The target is a 50S ribosomal protein L7ae-like protein from Eubacteriales.

Target sequence: MTDELVSLIKSSDKVVGTKQVIKAIMDGTLRCVIVSDDADGYMVDKVEKAAKSANVKVYHTASMVELGKVCGIEVAALTAGIKK

Starting antibody Fv, with each chain numbered sequentially: VH: QVQLQQSGAELSKPGASVKMSCKASGYTFTDYNLHWIKQRPGQGLEWIGYIDTDDGEREYNQNFKDKATLTADKSSSTAYMELSSLTSEDSAVYYCARLQMPRSYWGQGTTLTVSS VL: DIQLTQSPSSLAVSAGDNVTMSCKSSQSLYFDFIGANALAWYQQKPGQSPKLLIYWASRLYSGVPDRFTGSGSGTDFTLTISRVQVEDLAIYYCHQSYSPNTFGGGTKLEIK

Predicted starting complex, target first:
């Protein structure tokens, strides 16, 4: 994960988890979505397809554990959305 | 405020190439893909493709993959489209757009006229 | 590629009428995972760039009057304009972003 993306995540309002990210994609409140490549491939694919169909930019990160940590939660995160 | 300012009208000859620009302002350029749309006189909208302004990845409508080349310059917040091997069928208004739902921001259009 | 067929190609109505126009997709636009259709409606007035009216088939874009209504699912979608006004003179396009992106041919609305 780049230093620039880490800084964006830490300094922004965000939603974490698949249900919240999907709702936010549909509501149009996100500037971008992050997905973790070590998460369940079926779920990552579904989140990515939803974001692409809304023309929301998708970033990939290698680790659910790292994404969870950067988002400031005590658990691993499959996906997060950065609010506008 | 979000603005997409497109380059001026172009007059070209058949067989030539043209490169037009779309300068973005009022937002972080690399956070949003930029789309290009063609509209021939008196006709409908035709999606050309988009470019990922951060990593340069592109997706094209199959009908345009041998016609259009999309590029972006992060340092100037400007996207470009080059059209090659021009014919009269390429005479149209070309829009750049940021289409992230639910927001849609469109440039003013660049008119291309191809005449022999 | 996904094709979008709009009908009618044009229509003329009186101010105050209700109008309905159709957009039919060659493939389903429904994402069952999220329960939504990747279908939008745009309005293009003479001499202007297109403007978004409806997204996810039925959600009204901010600032758009509520006399515009989107409905339908899967392959069949409808835009309805209640109490049509003179400023609604435009061409209306449907747009799919399911895979990858396609516009319909448009429906031209004229006011008698």
């Amino acid at each position: 994960m780049t230093d620039e993306l880490v800084s964006l995540i830490k300094s922004s309002d965000k939603v974490v988890g698949t249900k919240q990210v999907i709702k936010a994609i549909m509501d149009g409140t996100l500037r971008c979505v992050i997905v973790s490549d070590d998460a369940d491939g079926y779920m990552v694919d579904k989140v990515e397809k939803a974001a692409k169909s809304a023309n929301v930019k998708v970033y990939h990160t290698a680790s659910m554990v790292e994404l969870g940590k950067v988002c400031g939660i005590e658990v691993a995160a499959l996906t997060a959305g950065i609010k506008k | 405020q979000v603005q997409l300012q497109q380059s001026g009208a172009e007059l070209s000859k058949p067989g030539a190439s043209v490169k037009m620009s779309c300068k973005a302002s009022g937002y972080t350029f690399t956070d949003y893909n930029l789309h290009w749309i063609k509209q021939r006189p008196g006709q409908g909208l035709e999606w050309i493709g988009y470019i990922d302004t951060d990593d340069g990845e592109r997706e094209y409508n199959q009908n345009f993959k041998d016609k259009a080349t999309l590029t972006a310059d992060k340092s100037s917040s400007t996207a470009y489209m080059e059209l090659s091997s021009l014919t009269s069928e390429d005479s149209a208004v070309y829009y750049c757009a940021r289409l992230q739902m639910p927001r849609s921001y469109w440039g003013q259009g660049t008119t291309l006229t191809v005449s022999s | 590629d996904i094709q979008l067929t709009q009908s009618p190609s044009s229509l003329a109505v009186s101010a105050g009428d209700n109008v309905t126009m159709s957009c039919k997709s060659s493939q389903s636009l429904y994402f069952d995972f999220i329960g939504a259709n990747a279908l939008a409606w745009y309005q293009q007035k003479p001499g202007q760039s297109p403007k978004l009216l409806i997204y996810w088939a039925s959600r009204l874009y901010s600032g758009v009057p509520d006399r515009f209504t989107g409905s339908g699912s899967g392959t069949d979608f409808t835009l309805t304009i209640s109490r049509v006004q003179v400023e609604d003179l435009a061409i209306y396009y449907c747009h799919q972003s399911y895979s990858p992106n396609t516009f319909g041919g448009g429906t031209k609305l004229e006011i008698k």

All structures and binding outcomes here are computed predictions, with no measured affinities behind them.

What does heavy-chain Q100R do to the starting design, our first template? The mutant is predicted to bind much more weakly. Gln100 hydrogen-bonds to the backbone of target Leu30 and rests against Asn55 and Val56, whereas the arginine mutant cannot be placed reliably. A long, positive side chain may fit poorly near the target's Arg31 and Lys84.

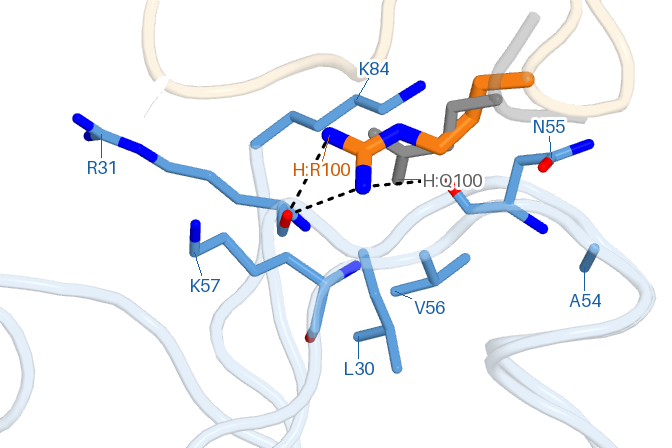
Heavy-chain Q100R near target Leu30, Arg31, Asn55, Val56 and Lys84, with the old side chain gray, the new one orange and target residues blue. Dashes in these pictures mark polar contacts in a single prediction; the discussion ignores those that don't recur across predictions.

How does light-chain S97Q fare? The modelled interaction gets weaker. Ser97 lies against target Ser53 and hydrogen-bonds to its backbone. With glutamine the binding arrangement is uncertain, but the longer side chain probably cannot make the same close approach.

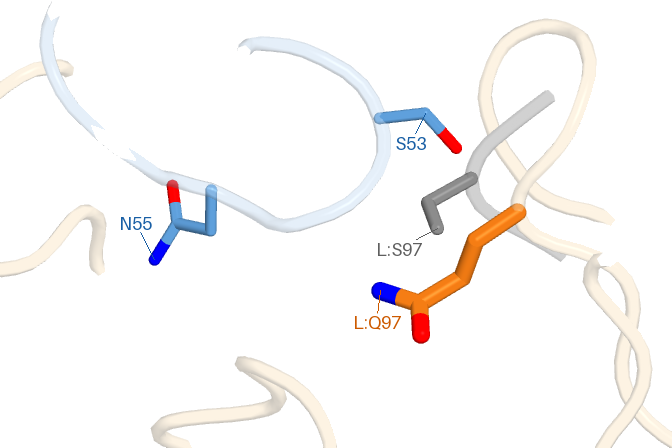
Light-chain S97Q beside target Ser53 and Asn55.

What follows from light-chain R59Y? Predicted binding weakens sharply, and no dependable structure of the complex emerges. Arg59 touches target Met26, hydrogen-bonds to its backbone and forms a salt bridge with Asp27. Tyrosine has no positive charge to offer that aspartate, which likely contributes to the loss.

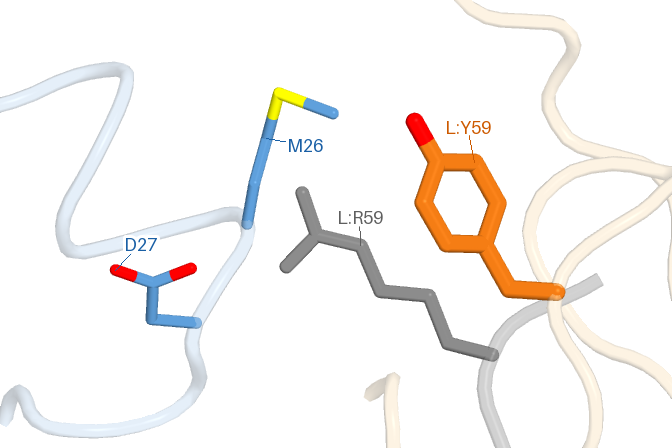
Light-chain R59Y with target Met26 and Asp27.

Does light-chain A36V make a difference? The modelled interaction gets far weaker. Ala36 sits against target Met26, and the valine mutant has no convincing bound position. Both side chains are hydrophobic, so the likely difficulty is finding room for valine's branches.

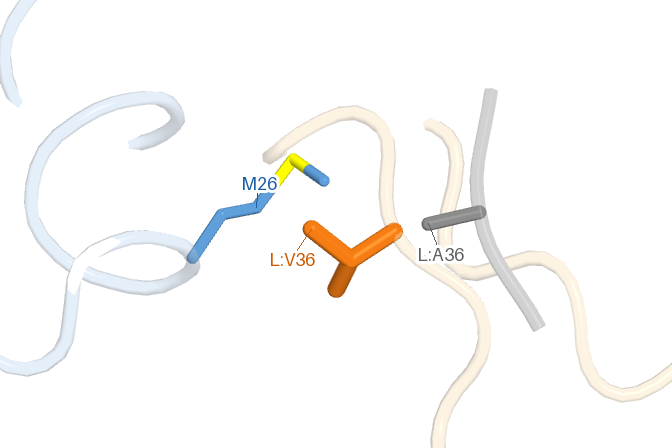
Light-chain A36V next to target Met26, with the mutant overlaid on the template's pose.

What happens with heavy-chain Q100M? This mutant is expected to bind more weakly, and its placement is unclear. Methionine keeps roughly the length of glutamine but has no amide for the backbone of target Leu30. A long side chain without a polar tip may be poorly suited here.

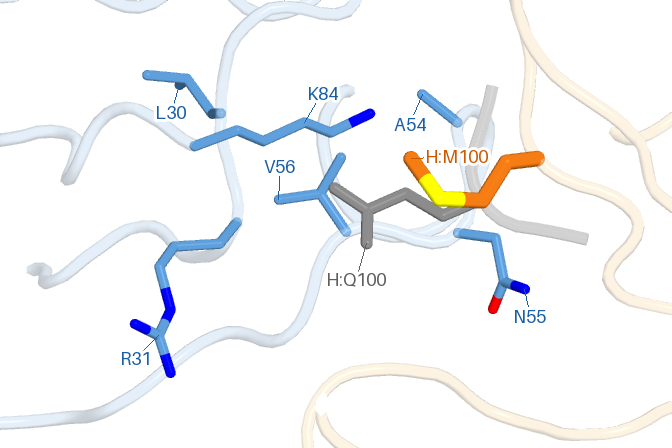
Heavy-chain Q100M among target Leu30, Asn55 and Val56.

How does the template respond to light-chain A38G? Its modelled interaction gets weaker. Ala38 only grazes target Ser53, and the glycine mutant gives no trustworthy complex, so the contacts explain little. Glycine might loosen the binder's loop.

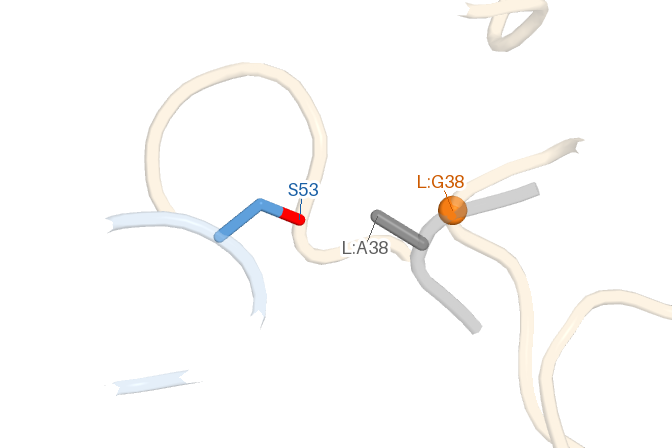
Light-chain A38G near target Ser53.

What is the effect of light-chain S97E? The mutant is predicted to bind far more weakly, with no well-defined position on the target. Glutamate is too long to mimic serine and, when charged, cannot donate a hydrogen bond to the backbone of target Ser53. Since it fares worse than the similarly sized glutamine, the charge probably adds a penalty.

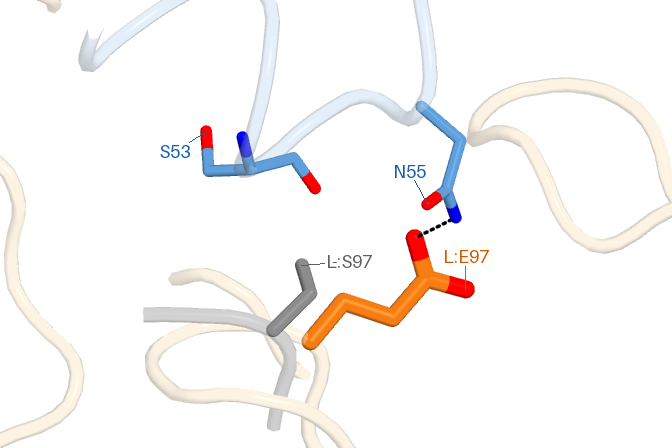
Light-chain S97E alongside target Ser53 and Asn55.

Where does light-chain F31L leave binding? The modelled interaction gets stronger, and this mutant becomes the template. Phe31 touches target Ser53, while leucine reaches Lys49 as well. Elsewhere in the light chain, Asp32 gains a salt bridge with target Lys46, Ile34 meets Met26, and Tyr98 makes a backbone hydrogen bond to Lys49. The smaller side chain seems to let the surrounding loops settle against the target's helices.

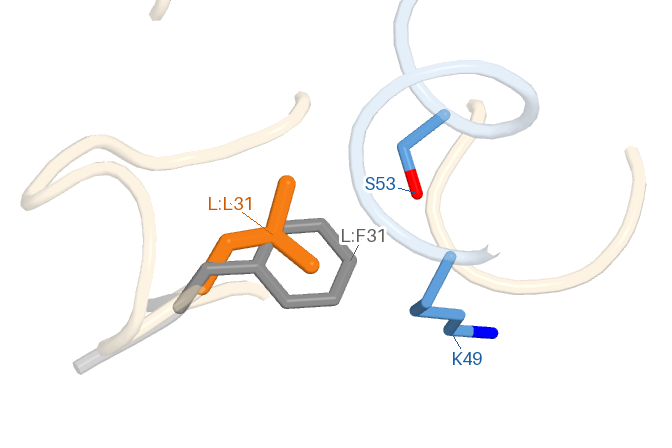
Light-chain F31L with target Lys49 and Ser53.

What comes of adding light-chain I34L? The mutant is predicted to bind more tightly, so the template now carries light-chain F31L + I34L. Leucine keeps isoleucine's contacts with target Ile22, Met26 and Ala50 and adds Ile25. Moving the branch farther from the backbone apparently fills this hydrophobic patch better at the same size.

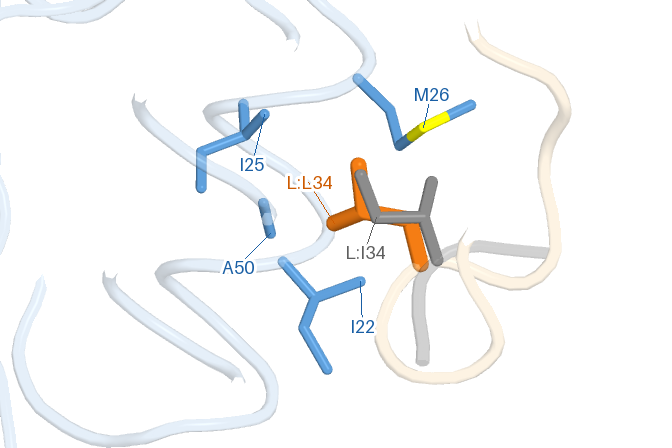
Light-chain I34L amid target Ile22, Ile25, Met26 and Ala50.

How does light-chain L31W compare with this template? The modelled interaction gets much weaker. Tryptophan still touches target Lys49 and Ser53 and even hydrogen-bonds to Ser53. However, light-chain Leu34 loses target Ile25, and light-chain Tyr98 loses both its packing and its backbone hydrogen bond with Lys49. The large ring probably displaces its neighbors, costing more than the new bond returns.

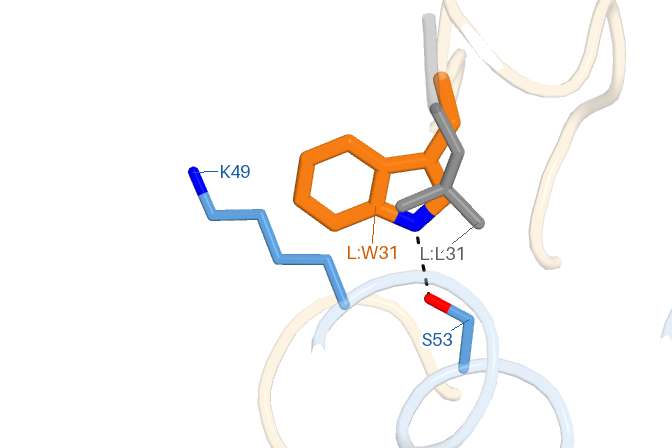
Light-chain L31W against target Lys49 and Ser53.

What about light-chain D32F? Weaker binding is predicted. Asp32 forms a salt bridge with target Lys46, whereas phenylalanine merely brushes Tyr42. Farther away, light-chain Arg59 loses its salt bridge with target Asp27, and heavy-chain Met101 loses contact with Ala54. Giving up the charge pair appears to shift the wider interface for little hydrophobic gain.

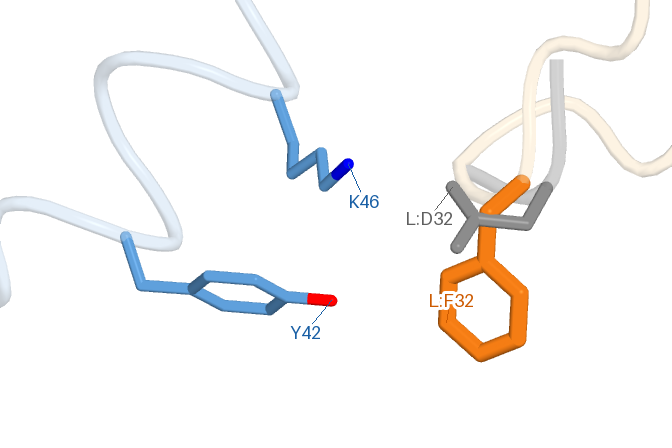
Light-chain D32F near target Tyr42 and Lys46.

How does light-chain S97D turn out? The modelled interaction weakens greatly, and the complex cannot be modelled with confidence. Aspartate is shorter than glutamate, yet it too replaces the hydroxyl that bonds to the backbone of target Ser53 with a negative charge. Together, the changes at this position suggest a need for a small, neutral hydrogen-bond donor.

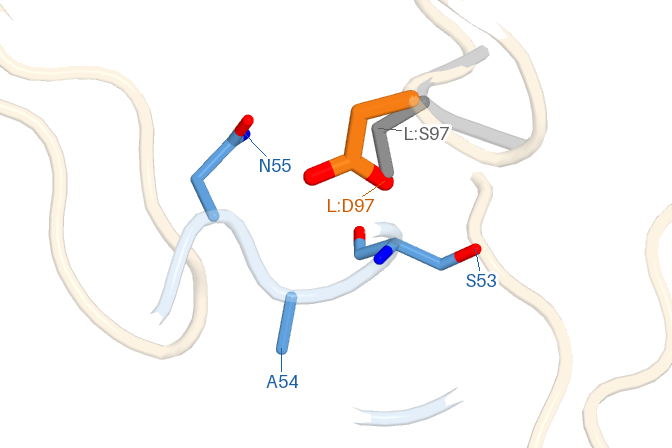
Light-chain S97D by target Ser53, Ala54 and Asn55, with the mutant superimposed on the template's pose.

What does heavy-chain D31S bring? The mutant is predicted to bind more weakly. The salt bridge from Asp31 to target Arg31 becomes a hydrogen bond from serine, and heavy-chain Tyr32 gains contact with the same arginine. These neutral contacts apparently do not make up for the lost attraction between charges.

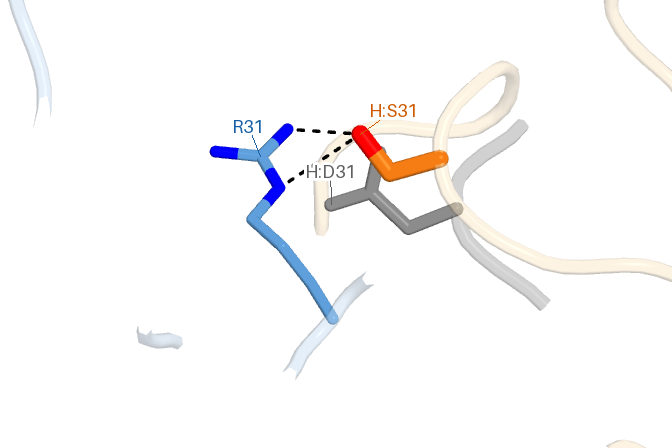
Heavy-chain D31S facing target Arg31.

And what of heavy-chain D31K? The modelled interaction gets weaker. Lysine lies against target Arg31, putting like charges where the salt bridge was. Heavy-chain Asp55 gains a salt bridge with target Lys57, but heavy-chain Leu99 loses its backbone hydrogen bond to Asn55. As with serine, the result suggests that this site prefers a negative charge.

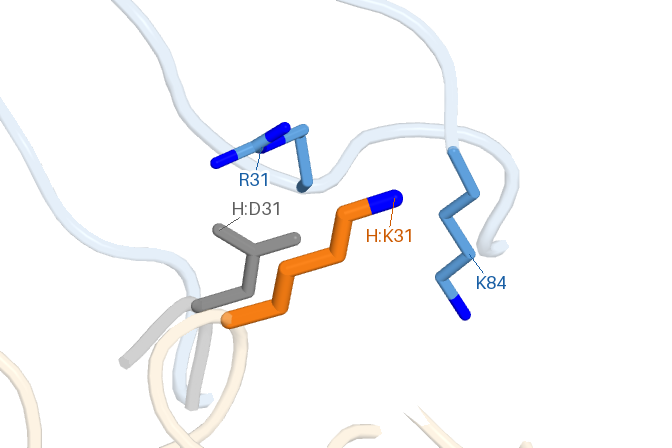
Heavy-chain D31K with target Arg31 and Lys84.

What results from heavy-chain Q100T? This mutant is predicted to bind more tightly and becomes the template. Threonine stays against target Asn55 but gives up glutamine's contact with Val56 and its hydrogen bond to the Leu30 backbone, while light-chain Leu31 loses target Ser53. In return, heavy-chain Tyr32 meets target Asn55, and heavy-chain Asn33 makes a backbone hydrogen bond to it. The Leu30 bond is therefore dispensable. Unlike arginine or methionine, short threonine may let the neighboring loop draw closer.

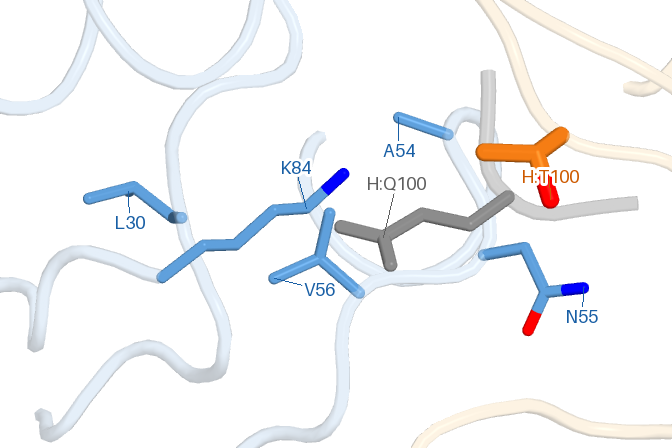
Heavy-chain Q100T near target Leu30, Asn55 and Val56.

The best design overall combines light-chain F31L + I34L with heavy-chain Q100T. It is predicted to bind far more tightly than the starting design, and its interface is modelled with confidence.

Its sequence is: VH: QVQLQQSGAELSKPGASVKMSCKASGYTFTDYNLHWIKQRPGQGLEWIGYIDTDDGEREYNQNFKDKATLTADKSSSTAYMELSSLTSEDSAVYYCARLTMPRSYWGQGTTLTVSS VL: DIQLTQSPSSLAVSAGDNVTMSCKSSQSLYLDFLGANALAWYQQKPGQSPKLLIYWASRLYSGVPDRFTGSGSGTDFTLTISRVQVEDLAIYYCHQSYSPNTFGGGTKLEIK

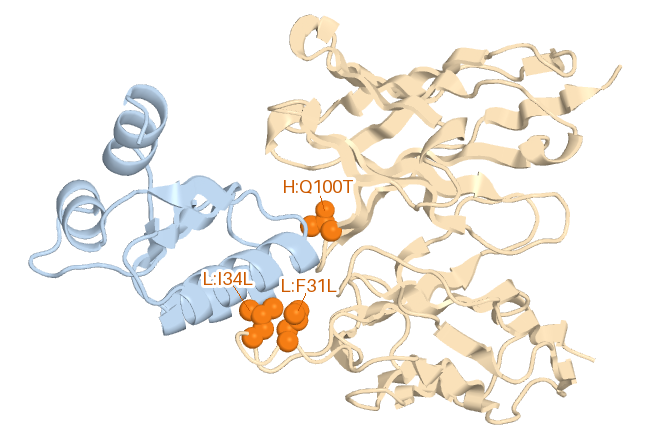
The final complex, with the target pale blue, the binder pale orange and side chains that differ from the start shown as orange spheres.

On this target, the predictions favor closely fitted hydrophobic side chains over the helical patch around Ile22, Ile25, Met26 and Ala50. Light-chain Phe33, Leu34, Ala36 and Trp56 cover this area, with leucine preferred to isoleucine at 34 and alanine to valine at 36. Light-chain position 31, beside target Lys49, does better with leucine than with either aromatic ring tried, and position 38 does better with alanine than glycine.

Around that patch, the predictions favor complementary charges: light-chain Arg59 for target Asp27, light-chain Asp32 for Lys46 and heavy-chain Asp31 for Arg31. Heavy-chain Asp52 also pairs with target Lys57, although that position is untested. Near target Ser53 and Asn55, small hydroxyl-bearing residues come out ahead, namely serine at light-chain 97 and threonine at heavy-chain 100.

The changes to avoid, by these predictions, are extra bulk at light-chain 31 or 36, longer or acidic side chains at light-chain 97, arginine or methionine at heavy-chain 100, and replacements that remove the charge from those tested salt bridges.